Student: The target is pseudoazurin, from Alphaproteobacteria.
Target sequence: MLSKLIMASMATLLLGTLAQAENFDVKMLNKGAEGAMVFEPAFVSAAVGDTVTFLATDKGHNVEAIKDMLPAGVEVFKSDFGKDYVLTITTEGLYGVKCTPHFTMGMVALIQAGAPVNLDAVAAVTLKGKAKTRFEPLVAQVVQ
Starting binder sequence: SDDESDEELEEDIRILIKLLNAYENGTSDEDYDAEGNNEKYGRILREELREKLRKYLRRKRRRQ

Folding the sequences together gives this model.
């Protein structure tokens, strides 16, 4: 009788935590609302345990971590061109991403997962061309 | 496409010229990494520059 109550309470806690995971789709586009070569949406508010799916909606794009724009301990990644890529959010912080050849053209996105623990590192990265222009508004969306 | 402004088109052309000069001379600092894909990215960007220049010239003709 007592063991059944403990097991039911533990099962309820486990089910509650599993029900919180979400997936967010981000399209990789030749053209979007901000102009040529975009991720849409370019800002994603997620949580640890969520996934972000980068959809190969248009050909000629990939997703790669921007150097020095990942939380500590997160492995760098670079997806193949023309393929969907699923990013699993394992760590709290900011994830800055680019399309490899379209970085200076401004094909950038920012994911915030919880507290922006690496904001100083992200803000310190020198950006060029339209990457700078398009990324600044994304950083401004970060909630501290 | 007619979705971008003339200012954006001109800026994209300037950026593409700078990137192609950097990749052809092997001096790109931000998109260059250990994978050594500079020639591949140069070909992609060169085709995009050609498309932007064609659009620029078409717009110039329509305004004359």
């Amino acid at each position: 009788m007592l063991s059944k109550l403990i097991m039911a309470s533990m099962a309820t806690l486990l089910l509650g935590t599993l029900a919180q995971a979400e997936n967010f789709d981000v399209k990789m586009l030749n053209k979007g609302a901000e102009g040529a070569m975009v991720f849409e949406p370019a800002f994603v508010s997620a949580a640890v345990g969520d996934t972000v799916t980068f959809l190969a909606t248009d050909k000629g794009h990939n997703v790669e971590a921007i150097k020095d724009m990942l939380p500590a301990g997160v492995e760098v990644f670079k997806s193949d061109f023309g393929k969907d890529y699923v990013l699993t959010i394992t760590t709290e912080g900011l994830y800055g991403v680019k399309c490899t050849p379209h970085f200076t053209m401004g094909m950038v996105a920012l994911i915030q997962a919880g507290a922006p623990v690496n904001l100083d590192a992200v803000a310190a990265v020198t950006l060029k061309g339209k990457a700078k222009t398009r990324f600044e508004p994304l950083v401004a969306q970060v909630v501290q | 496409s007619d979705d971008e402004s003339d200012e954006e088109l001109e800026e994209d052309i300037r950026i593409l010229i700078k990137l192609l000069n950097a990749y052809e001379n092997g001096t790109s600092d931000e998109d260059y990494d250990a994978e050594g894909n500079n020639e591949k990215y140069g070909r992609i960007l060169r085709e995009e520059l050609r498309e932007k220049l064609r659009k620029y010239l078409r717009r110039k003709r329509r305004r004359q």
All structures and binding effects discussed here are computed predictions, not measurements. The first step makes the edit D31N, in the loop between the binder's two helices. Does it reduce the binder's affinity for the target?

Tutor: In the parent sequence, meaning the best design so far, the binder's D31 only grazes the target's K98 and T100. Yes, the edit is predicted to reduce affinity, so the parent stays. N31 has no reliably modelled position. A likely reason is charge: asparagine is close to aspartate in size but lacks the negative charge that suits a lysine-bearing surface.

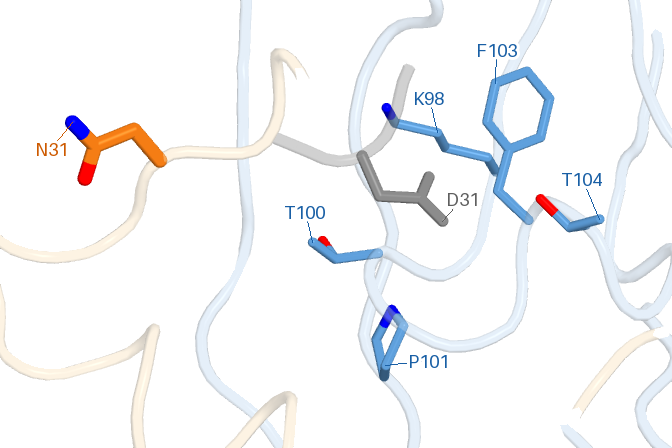
D31N laid onto the earlier design's pose, near target residues K98, T100, P101, F103 and T104; the old side chain is gray, the new one orange and the target blue. The close-ups each come from a single predicted structure, whose polar contacts are dashed; a bond that most other predictions lack is treated as absent in the text.

Student: The next step puts glutamate there instead: D31E, again replacing that light touch on K98 and T100. Assess whether it damages binding to the target.

Tutor: It doesn't; binding is predicted to be about the same, and the parent sequence is kept. E31 makes no lasting contact with the target, but it keeps the negative charge that N31 lost, which may be why nothing changes.

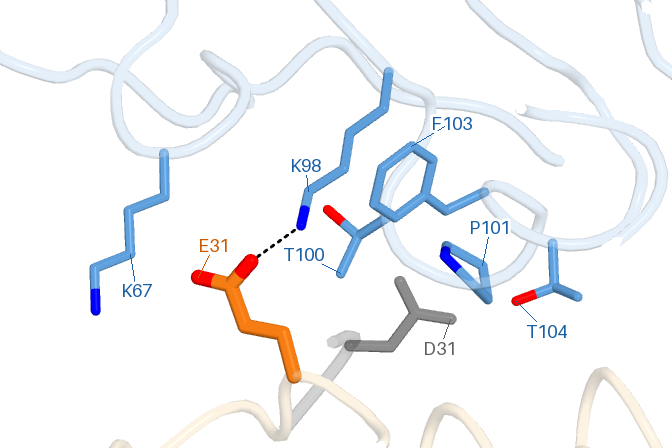
D31E, with target residues K67, K98, T100, P101, F103 and T104.

Student: Now three edits together in helix 1: E11I, D12Y and L16V. In the parent sequence, E11 lies against the target's K130, D12 forms a salt bridge with K130 and touches M105, and L16 rests on M105. Is the combination likely to be harmful to binding?

Tutor: Yes, likely very harmful, according to the prediction. None of the three new side chains has a trustworthy position, so the parent is unchanged. Two acids facing a lysine are gone, which probably hurts, but the step can't say which edit does the damage.

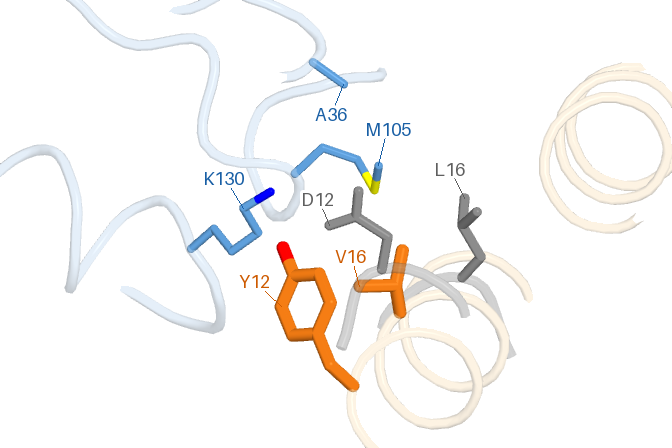
D12Y and L16V laid onto the earlier design's pose, near target residues A36, M105 and K130.

Student: The next step also has three edits: E4I in the first loop, and K40E and E48D in helix 2. Say whether they raise binding.

Tutor: Start with the old contacts. E4 has no steady one, K40 just reaches F81, and E48 touches M37 and H102 and hydrogen-bonds to H102. The prediction is that the trio does raise binding, so all three edits join the parent sequence. D48 keeps the hydrogen bond to H102, E40 rests on F81, and I4 brushes A36. The whole pose also shifts: the binder's I44 now sits against G60 and P101, and the backbone of G36 hydrogen-bonds to K78. In exchange, E11 and I15 leave K130, and E35 loses its salt bridge with K78. The extra nonpolar contact at I44 may help, but credit can't be divided among the edits.

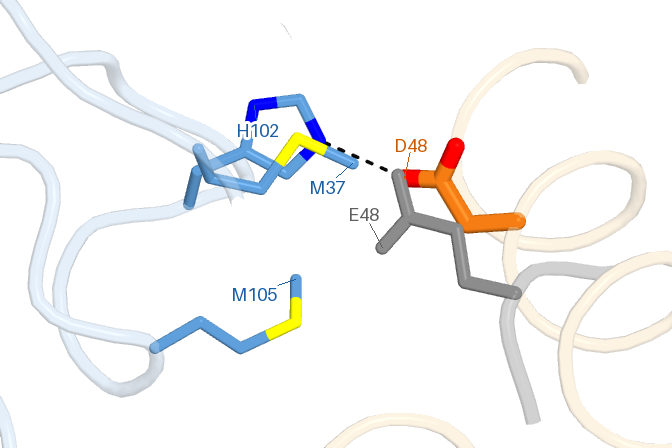
E48D, with target residues M37, H102 and M105.

Student: So I44 now touches G60, F81 and P101. The next edit is I44L. Is that variant predicted to bind the target more strongly?

Tutor: No, it appears to bind much more weakly, and the parent sequence stands. L44 has no dependable modelled position. Leucine is as oily and as large as isoleucine but branches at a different point, so shape is the likelier problem.

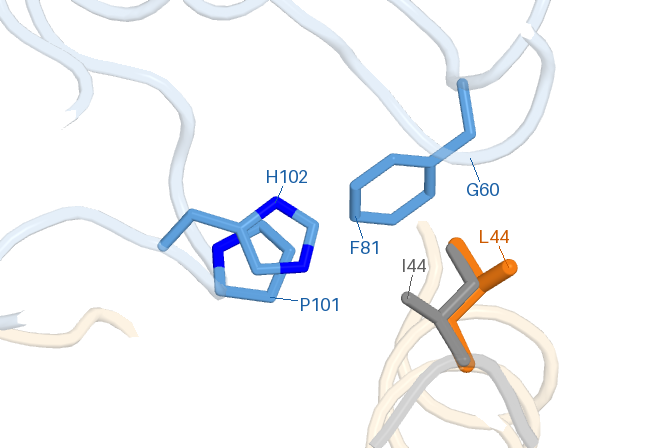
I44L, with target residues G60, F81, P101 and H102.

Student: Next is Y41Q, also in helix 2. The parent's Y41 lies on F81, T100 and P101. True or false: the edit would cost the binder some of its binding to the target.

Tutor: True; a large loss is predicted, and Y41 stays. Q41 still reaches F81 and P101 but not T100. The pose moves too, taking away I44's contacts with G60 and P101 and the G36 backbone bond to K78. Glutamine has no aromatic ring and is more polar, which probably suits this oily patch poorly.

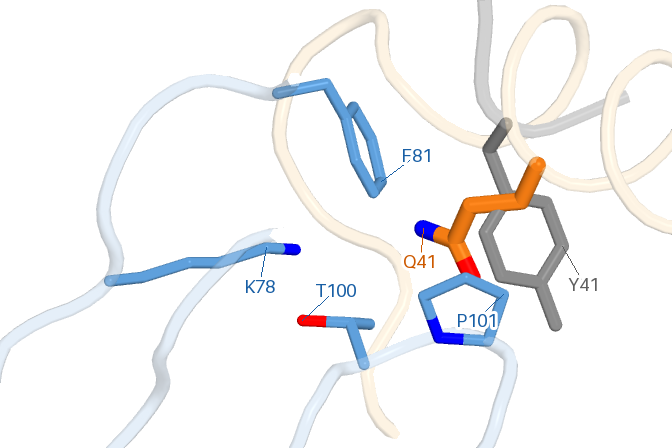
Y41Q, with target residues K78, F81, T100 and P101.

Student: Another triple follows: S1Q, E11D and D48M. S1 grazes K31, E11 grazes K130, and D48 hydrogen-bonds to H102. Do these edits reduce the binder's affinity for the target?

Tutor: Yes, the predicted reduction is large, and none of them is carried forward. No new side chain has a position to rely on. Methionine can't replace aspartate's charge beside H102, which is one plausible cause, but three edits moved at once.

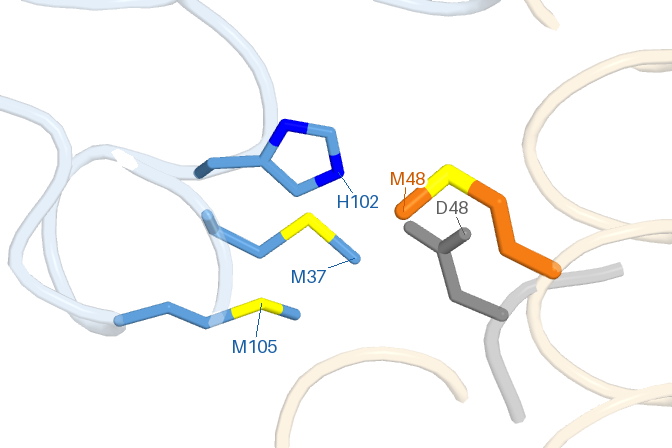
D48M, with target residues M37, H102 and M105.

Student: The next step changes position 48 alone, with D48V. Assess whether losing that aspartate, with its hydrogen bond to H102, damages binding to the target.

Tutor: It does; binding is predicted to suffer badly, so D48 remains. V48 can't be placed with confidence. Valine is nonpolar and can't make the side-chain hydrogen bond to H102, the likely reason. This makes M48 a suspect in the previous step, though not a proven one.

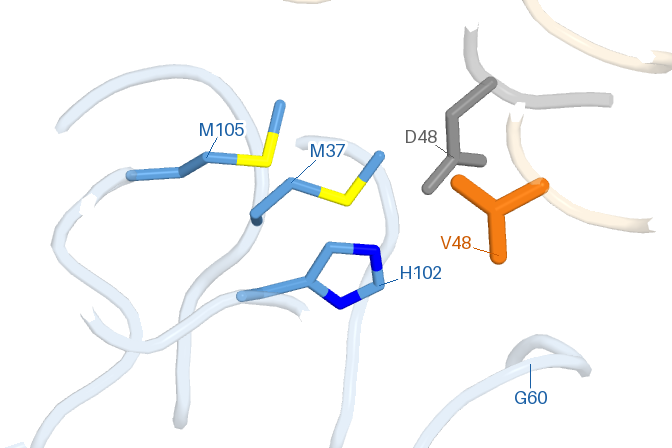
D48V, with target residues M37, G60, H102 and M105.

Student: Now G36P, in the loop before helix 2. G36 offers the target only its backbone hydrogen bond to K78. Is replacing it likely to be harmful to binding?

Tutor: No, likely beneficial by the prediction, and P36 enters the parent sequence. P36 itself has no steady contact, and the bond to K78 is gone. The gains are elsewhere: I4 settles on G35, E8 hydrogen-bonds to the backbone of A36, and E11 is back against K130. Proline is stiffer than glycine, so a steadier loop may be the reason, though the contacts don't show it directly.

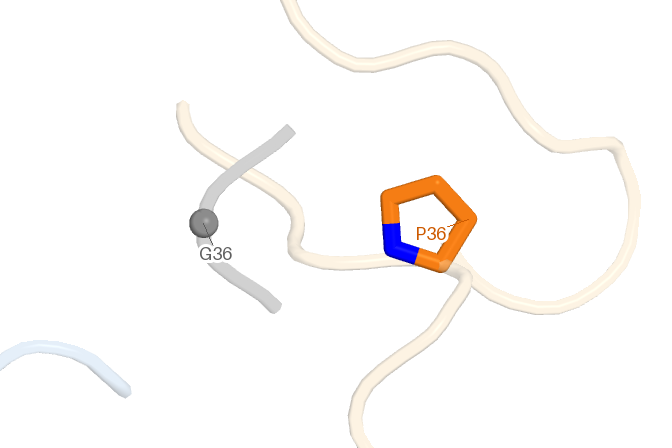
G36P, with the old binder laid onto the new pose and no target residue close enough to be drawn.

Student: With P36 in place, I44L comes up again. I44 still touches G60, F81 and P101. Say whether the edit raises binding in this new parent.

Tutor: It doesn't; it is predicted to lower it greatly, so I44 stays. This time L44 can be placed, and it keeps G60 and F81 but loses P101. That again suggests leucine's shape fits this spot poorly.

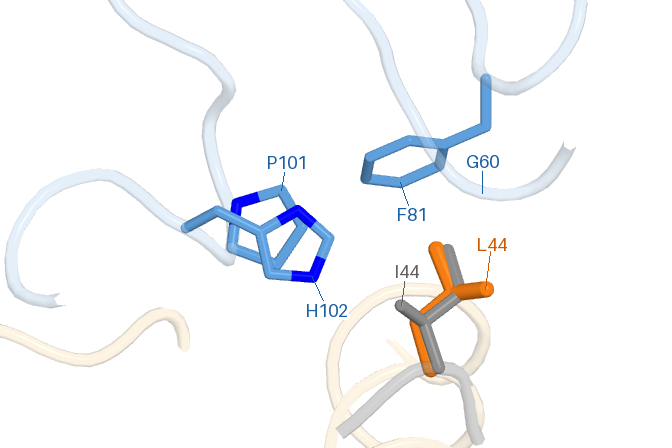
I44L in the G36P background, with target residues G60, F81, P101 and H102.

Student: Further along helix 2, the next edit is K52F. K52 only skims A36 and M105. Is the K52F variant predicted to bind the target more strongly?

Tutor: Yes, it appears to bind more strongly, and F52 joins the parent sequence. The ring lies on A36, M37 and M105, while E8 gives up its hydrogen bond to the backbone of A36. A large nonpolar side chain probably suits these nonpolar neighbours better than a charged lysine.

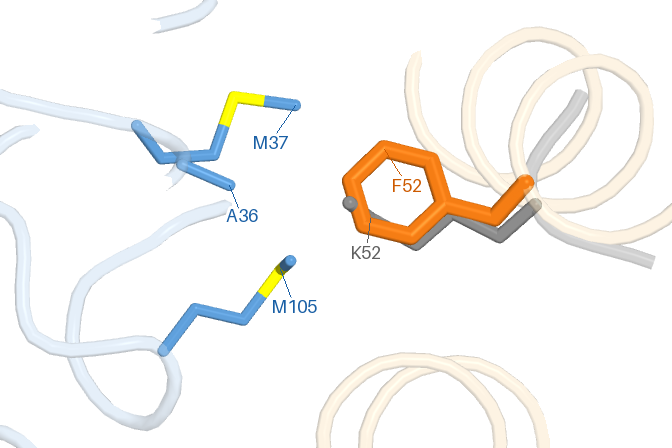
K52F, with target residues A36, M37 and M105.

Student: The next step combines L19W in helix 1, D31E in the loop and I44V in helix 2. In this parent, L19 grazes P101 and T104, D31 has a salt bridge with K128, and I44 touches G60, F81 and P101. True or false: together they would cost the binder some of its binding to the target.

Tutor: True; much of the binding is predicted to be lost, and the parent is unchanged. W19 lies on P101, and V44 keeps all three of I44's contacts, but E31 only brushes T104 and K128. E11 also leaves K130, E35 leaves T100, and the binder's D33 comes near the target's E64, where like charges repel. The weakened charge pairing may contribute, but the step doesn't isolate a culprit.

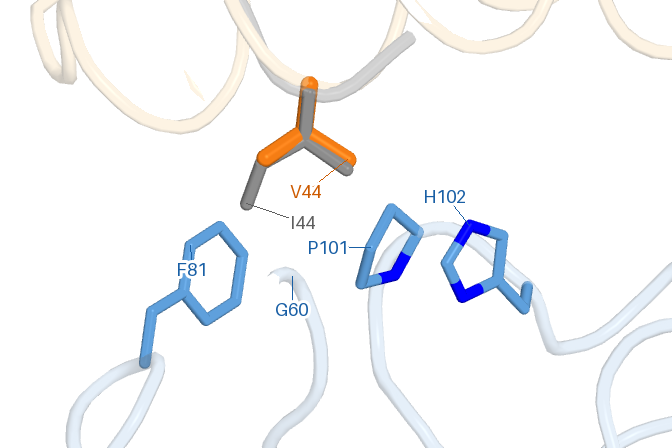
I44V, with target residues G60, F81, P101 and H102.

Student: D33 is the next position, with the edit D33P. In the parent sequence this loop residue just reaches F103. Does the edit reduce the binder's affinity for the target?

Tutor: No, it is predicted to raise it, so P33 is carried forward. P33 itself only skims T104. Around it, I4 gains K31, L19 settles on T104, and E8 regains its hydrogen bond to the backbone of A36. As with P36, a stiffer loop is a possible reason rather than a demonstrated one.

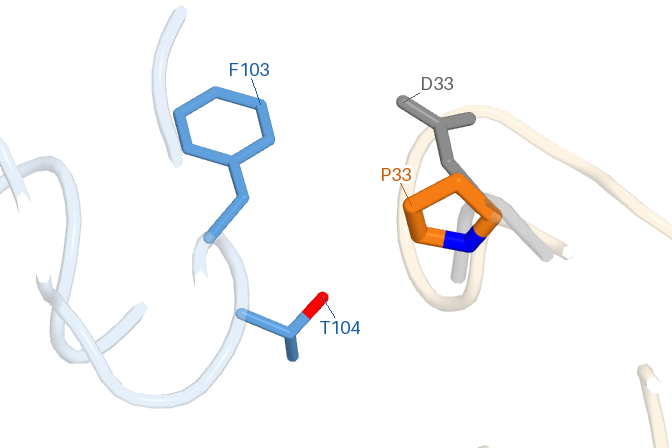
D33P, with target residues F103 and T104.

Student: Near the start of the chain, D2 hydrogen-bonds to K31 through its backbone. Assess whether D2R damages binding to the target.

Tutor: It doesn't; binding is predicted to be stable, and D2 is kept. R2 just touches K31 and G32. I15 gains K130, but I4 loses K31, and the binder's K55 comes near K31, a pairing of like charges. These mixed changes may simply offset one another.

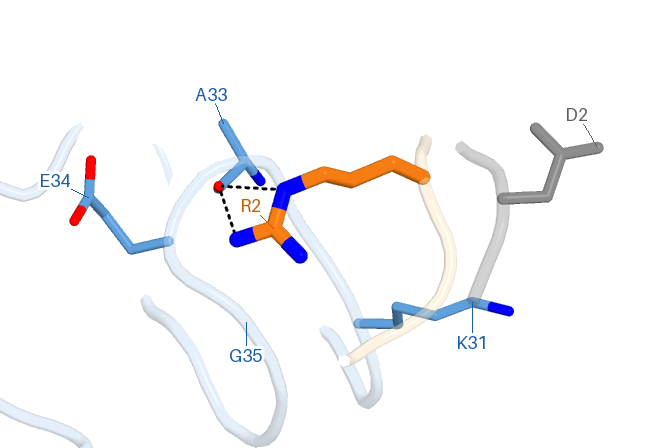
D2R, with target residues K31, A33, E34 and G35.

Student: The same residue, with the same backbone bond to K31, is now changed by D2P. Is that likely to be harmful to binding?

Tutor: No, likely neutral on the prediction, so the parent stays as it is. P2 merely grazes K31. Losing the backbone bond carries no visible penalty, which suggests it contributes little.

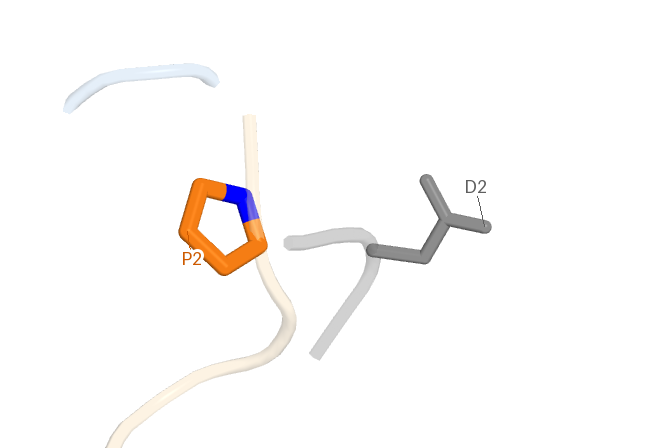
D2P, with the old binder laid onto the new pose and no target residue close enough to be drawn.

Student: The next step joins D2E, Y41F and I44V. D2 has its backbone bond to K31, Y41 touches F81, T100 and P101, and I44 touches G60, F81 and P101. Say whether the set raises binding.

Tutor: It doesn't; predicted binding is flat, and none of the edits is adopted. F41 and V44 keep every contact of the residues they replace, while E2 only grazes K31. I4 loses K31 and L19 loses T104. Keeping an aromatic ring at 41 and a branched nonpolar side chain at 44 probably preserves the main contacts, though only the net effect is known.

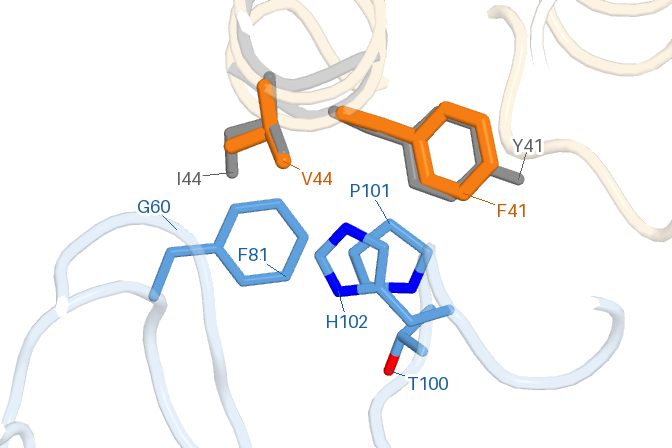
Y41F and I44V, with target residues G60, F81, T100, P101 and H102.

Student: That was the last step. Which design is the overall best?

Tutor: It is the parent sequence after D33P, carrying E4I, D33P, G36P, K40E, E48D and K52F. It is predicted to bind far better than the start.
Final binder sequence: SDDISDEELEEDIRILIKLLNAYENGTSDEDYPAEPNNEEYGRILREDLREFLRKYLRRKRRRQ

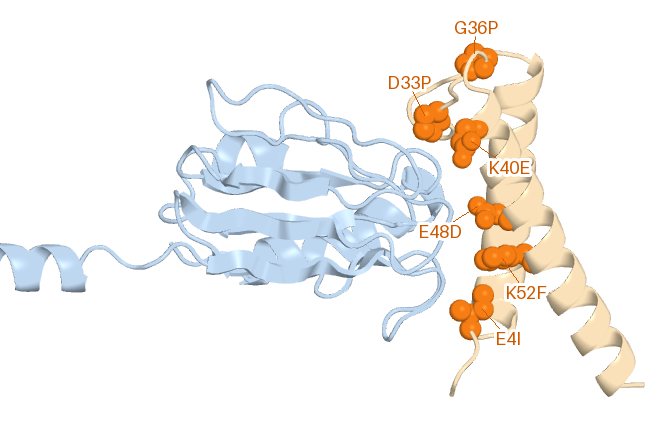
The whole final complex, with the target pale blue, the binder pale orange and the side chains that differ from the start as orange spheres.

Student: What does this target want from a binder?

Tutor: The predictions favor a nonpolar centre ringed by negative charge. On helix 2, position 41 wants an aromatic side chain over F81, T100 and P101: glutamine fails there, while phenylalanine appears tolerable in a combined edit. Position 44 wants isoleucine against G60, F81 and P101. Leucine fails twice; valine keeps the contacts, but was tried only in combinations, one flat and one much worse. Position 48 wants an acid that hydrogen-bonds to H102, not a nonpolar side chain. Position 52 favors phenylalanine over A36, M37 and M105.

On helix 1, E8, E11 and D12 face the target's K130, and I15 and L16 add nonpolar contact at M105. Replacing E11, D12 and L16 together is costly, though their separate shares are unknown. In the loop, D31 should stay acidic near K128: asparagine is worse, and glutamate is neutral alone in the starting design. Prolines at 33 and 36 are favored, perhaps because they stiffen the loop. Position 2 looks tolerant, so it is a poor place to seek gains. I4 touches K31, G35 and A36, but it arrived with two other edits, so its own value remains open.